# A nanobody against an RNA-binding protein from Candidatus Thermoplasmatota

Target sequence: MALKRRHPVRHKDIAPVIEQLQETLGCTIAHQHRAESAEWEGQEVILLNGRLDIVMLEDQAFLALSGINKHRPTRRQVTVDRGAVPHVLNGADVMAPGITDADPAIQEGDLVWVRNPEGTGIAVGRALLSGPEMVAGSKGKAVKSLHHLGDDLWNLAQELKS

Starting nanobody: QVQLQESGGGLVQAGGSLRLSCAKSGRIIGLAAMGWFRQAPGKEREFVAAIRPSKGRTNYADSVKGRFTILRDKGMNTAYLQMNSLEPEDTAVYYCAATIGGRFRVSYVLFWGQGTQVTVSS

## The site

The site on this RNA-binding protein combined a helical stretch from Asp13 to Gln20, neighbouring strands, and loops carrying Asp59 and Gln107. In the binder's CDR1, Arg27 formed a salt bridge with target Glu44, and Ile29 rested on target Val9, Asp13 and Ile14. CDR2 met target Asp59, while CDR3 spanned the helix and the region around target Gln107.

Numbering is sequential along each chain, not by an antibody scheme. All structures and outcomes here were computed predictions, and none was measured in a laboratory.

## CDR1 and CDR3 along the helix and loops

The I29T design was predicted to bind far worse than the starting nanobody. No reliable pose emerged to show what became of binder Ile29's contacts. Threonine is smaller and more polar, so it probably suited the largely hydrophobic patch at target Val9 and Ile14 poorly.

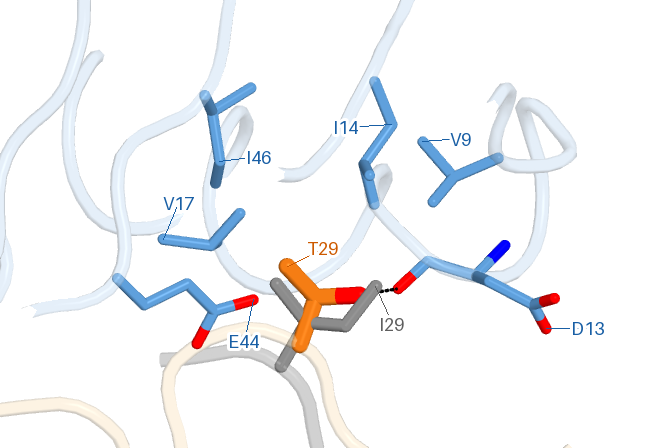
I29T near target Val9, Asp13 and Ile14, with the old side chain gray, the new one orange and target residues blue. In every panel, a dashed line is a polar contact in that particular model; the description keeps to bonds found in a majority of the models.

Computationally, I100D+G102Q+R103T compared very unfavorably with the starting design, still the current lead, and its placement was uncertain. Binder Ile100 had covered target Pro16, Val17 and Gln20, Gly102 had grazed target Gln60, and Arg103 had paired with target Asp110. Putting a charge on a nonpolar surface or removing a salt bridge could each be costly, but the replacements were not separated.

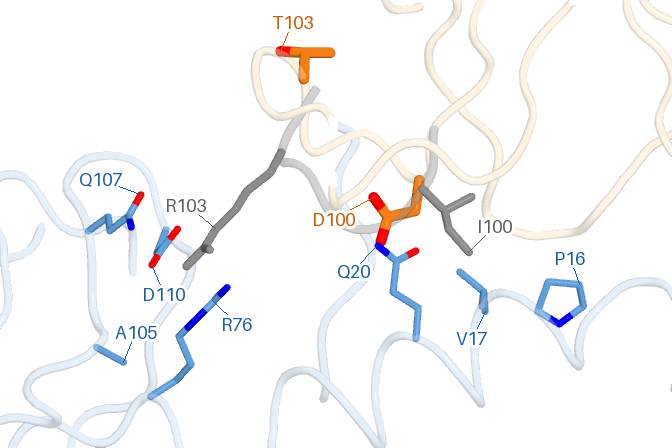
I100D and R103T with target Pro16, Val17, Gln20, Gln107 and Asp110.

With A32Y, the modelled complex became more stable. Binder Ala32 had hardly reached target Asp59, whereas tyrosine lay against both Asp59 and Gln60. Binder Arg52 also gained a salt bridge to Asp59 and a hydrogen bond to the target's Glu58 backbone, suggesting a better grip on this loop. The design became the current lead.

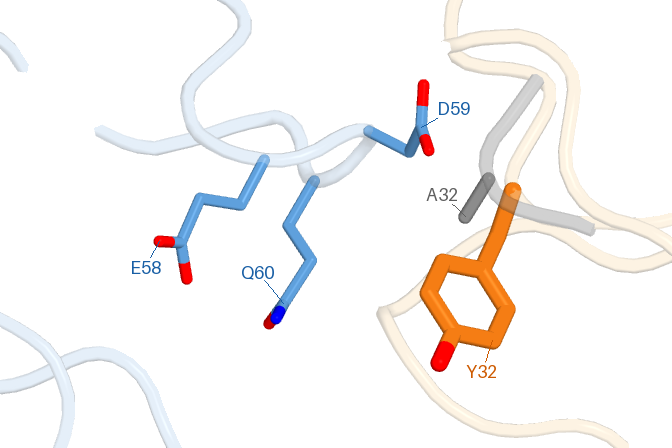
A32Y beside target Glu58, Asp59 and Gln60.

Predicted binding after I29L was far worse than that of the current lead. Leucine kept the contacts with target Val9, Asp13 and Ile14 but missed Val17, which isoleucine had now reached. So small a difference hardly explained the drop, and isoleucine's branching close to the backbone may have mattered.

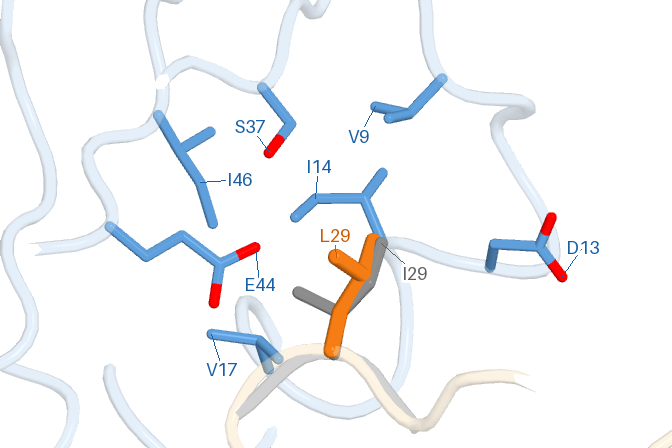
I29L among target Val9, Asp13, Ile14 and Val17.

G102S made much poorer binding likely in the model. Serine turned a faint contact with target Gln60 into a hydrogen bond, while binder Ile29 lost target Val17. Perhaps the loop needed glycine's backbone freedom more than an extra bond.

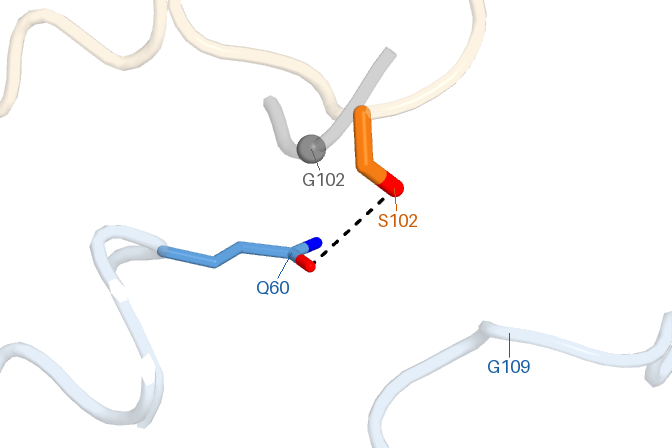
G102S with target Gln60 and Gly109.

G101N probably left the binder holding the target far less tightly. Asparagine only brushed target Gln20, as glycine had, and the contacts offered no explanation.

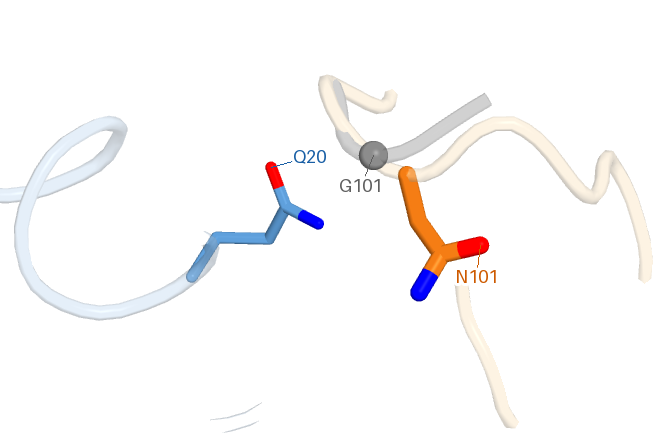
G101N next to target Gln20.

The I29L+Y32A+I100F design was also predicted to bind far worse than the current lead. Binder Phe100 reached beyond isoleucine's footprint to target Leu21 and Ala61. However, Leu29 again missed target Val17, Ala32 gave up the tyrosine's packing, and Arg52 lost its bonds to target Glu58 and Asp59. Since I29L had been damaging alone, the result said little about phenylalanine.

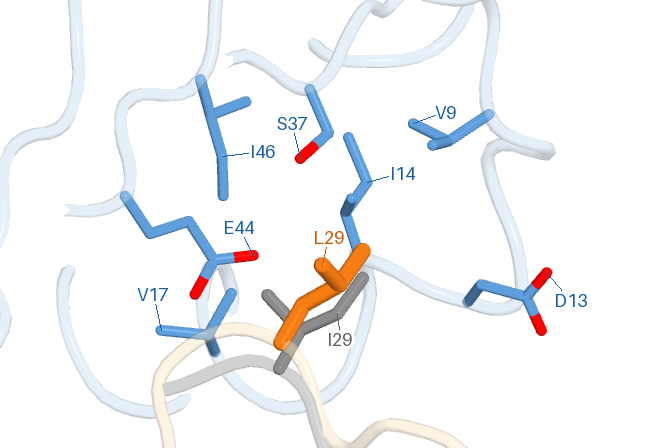
I29L, from the combined design, with target Val9, Asp13, Ile14 and Val17.

## The strand surface and the adjoining helix

In the calculations, G30A compared very unfavorably with the current lead and yielded no dependable pose. Binder Gly30 had only skimmed target Val17 and Met56. A methyl group may have cost flexibility while adding little packing.

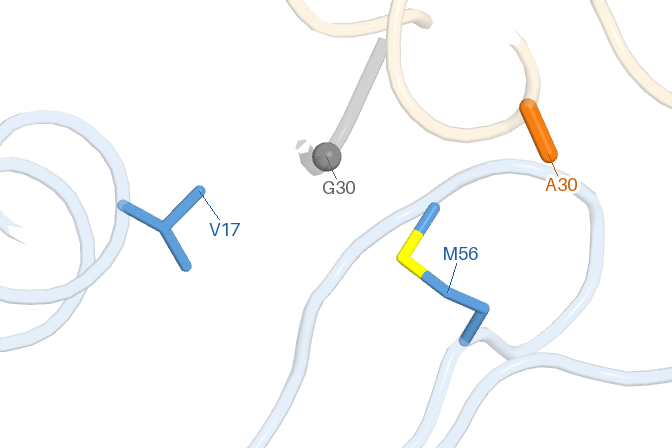
G30A laid onto the earlier design's pose, near target Val17 and Met56.

With G30M+I100F, the complex was expected to be less stable. Binder Met30 reached far beyond glycine, across target Val17, Ile46, Ile54, Val55, Met56 and Ala61, and its backbone bonded to target Glu44. Phe100 again extended to target Leu21 and Ala61. Yet binder Arg52, Pro53 and Ser54 each lost a contact with the target's Glu58–Asp59 loop, which may have outweighed the new packing.

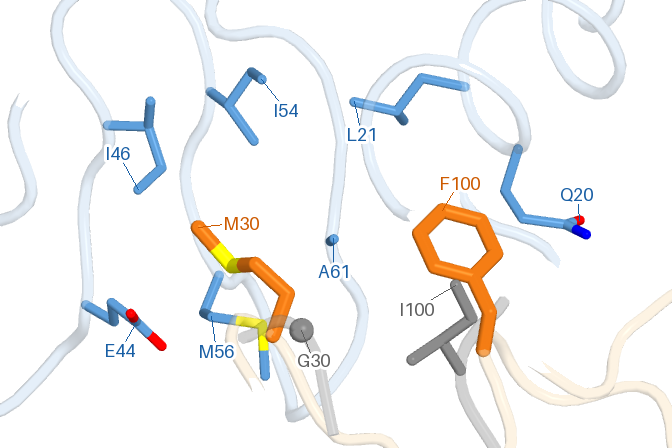
G30M and I100F with target Gln20, Leu21, Ile46, Ile54, Met56 and Ala61.

Computed binding after I29L+I100F+G101N fell far below that of the current lead. The model could not settle on a pose, so the former contacts with the target's helix could not be followed. Both I29L and G101N had already fared badly alone.

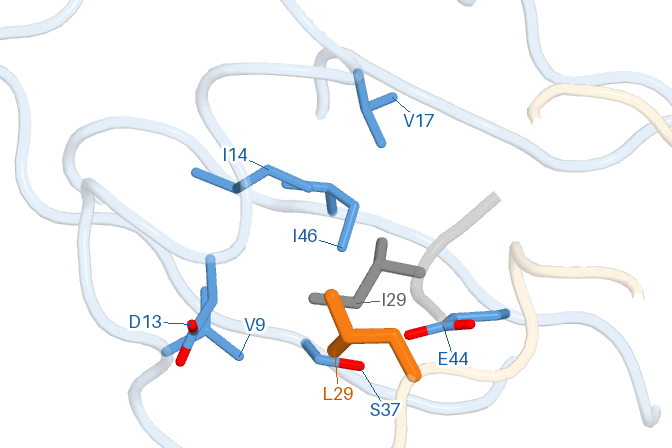
I29L, from the combined design, near target Val9, Ile14 and Ile46.

G101Y was likewise predicted to make binding much poorer. Tyrosine pressed on target Gln20, which glycine had only grazed, but binder Ile100 lost that residue and Ile29 traded target Val17 for Ile46. The ring seemed to displace existing packing.

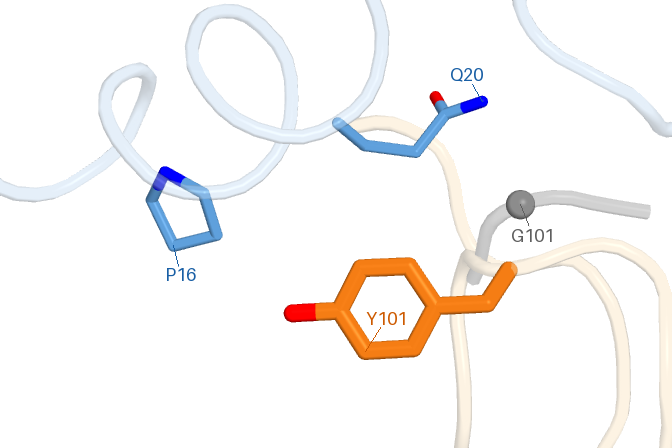
G101Y with target Pro16 and Gln20.

G30M+I100F+G101N probably left the binder holding the target more tightly, and it became the current lead. Binder Met30 again covered the hydrophobic strand surface, and Phe100 met target Gln20, Leu21 and Ala61. Asn101 lightly touched target Gln60 instead of Gln20, and the CDR2 backbone bonds from and to the target's Glu58–Asp59 loop survived.

Only Asn101 separated this design from G30M+I100F, so a replacement that hurt alone helped in this setting. It may have let CDR3 accommodate the larger side chains.

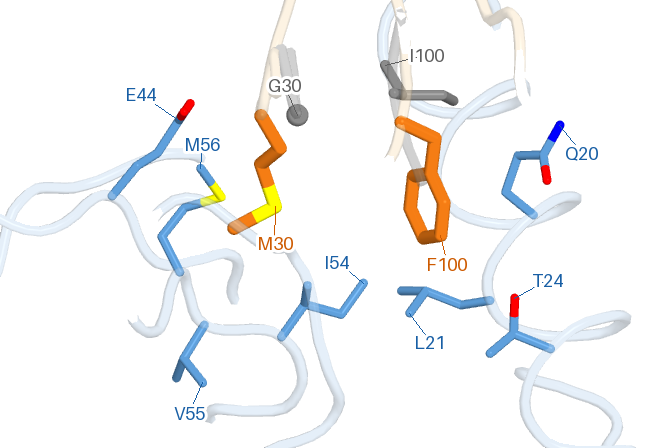
G30M and I100F, in the design also carrying G101N, with target Gln20, Leu21, Glu44, Ile54 and Met56.

## The flanks of the hydrophobic patch

The Y32A+L110V design was predicted to bind better still and became the current lead. Binder Ala32 sat on target Met56, leaving the tyrosine's contacts with Asp59 and Gln60. Val110 only skimmed the helix where leucine had covered target Pro16 and Val17, and Phe100 moved onto those residues, away from Leu21 and Ala61. Smaller neighbours may have let the ring settle, though neither replacement could be credited alone.

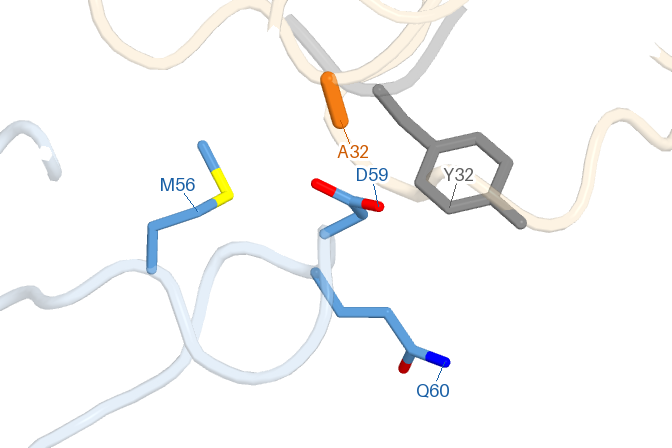
Y32A with target Met56, Asp59 and Gln60.

Computationally, R27N+I29S+Y108R compared unfavorably with the current lead. Binder Asn27 rested on target Asp13, without arginine's bonds to His7, Ser37 and Glu44. Ser29 gained a backbone bond to Asp13 but lost target Val9 and Ile46. Arg108 exchanged a backbone bond to target Gln20 for a salt bridge with Asp110, close to the like-charged target Arg76. The CDR1 losses were a plausible but unisolated cause.

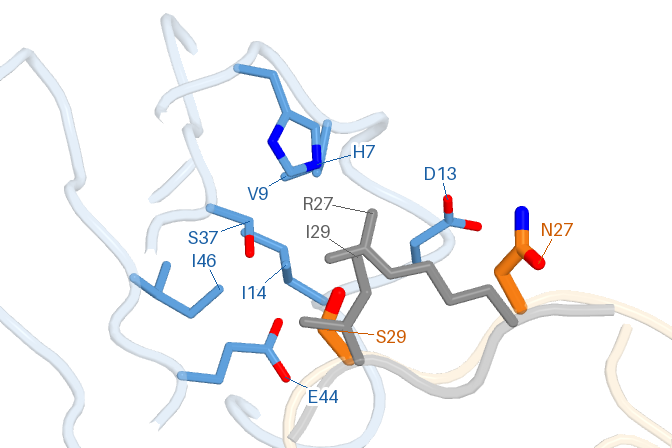
I29S and R27N with target His7, Val9, Asp13, Ile14, Ser37 and Glu44.

With A32P, the modelled complex was far less stable than the current lead's. Proline lost alanine's contact with target Met56 and found no lasting substitute, while binder Arg27 left target His7, Ser37 and Glu44 for Asp13. Proline's constrained backbone probably reshaped CDR1.

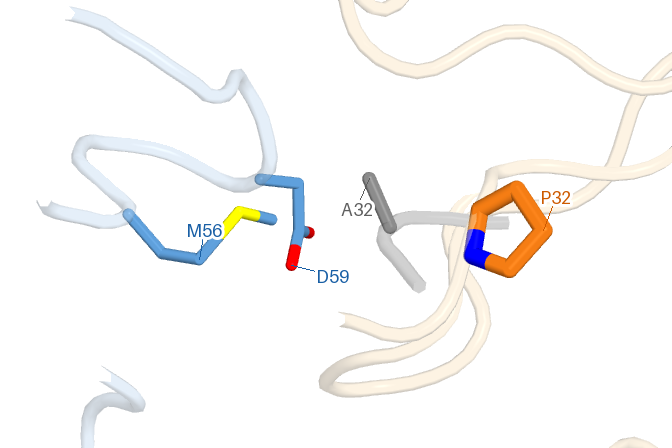
A32P near target Met56 and Asp59.

## What the target favors

The best design came from the Y32A+L110V step and differed from the start by G30M+I100F+G101N+L110V. It was predicted to bind far better than the starting nanobody, with a confidently modelled interface.

Final sequence: QVQLQESGGGLVQAGGSLRLSCAKSGRIIMLAAMGWFRQAPGKEREFVAAIRPSKGRTNYADSVKGRFTILRDKGMNTAYLQMNSLEPEDTAVYYCAATFNGRFRVSYVVFWGQGTQVTVSS

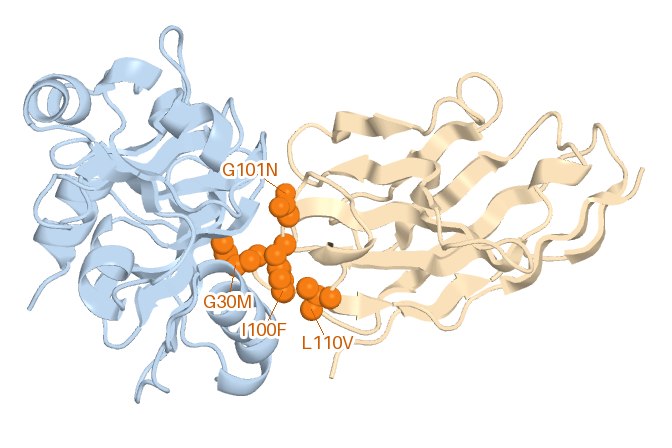
The final complex, with the target pale blue, the binder pale orange and side chains that differ from the start as orange spheres.

The predictions favored a hydrophobic centre: binder Ile29 on target Val9, Ile14 and Ile46, a long, flexible Met30 across the strands, and an aromatic Phe100 on the helix. Met30 and Phe100 paid off only alongside Asn101, which ended up hydrogen-bonded to target Gln60.

Around that centre, the favored design kept positive charges at binder Arg27 and Arg52, facing target Glu44 and Asp59, and Gly102, whose backbone bonded to Asp59. Tyrosine at binder position 32 helped in the original setting, while alanine paired with Val110 suited the remodelled one.

The predictions argued against polar residues or even leucine at binder position 29, alanine at 30, proline at 32, tyrosine at 101 and serine at 102. Added contacts alone were a poor guide, and the models favored changing binder positions 30, 100 and 101 together.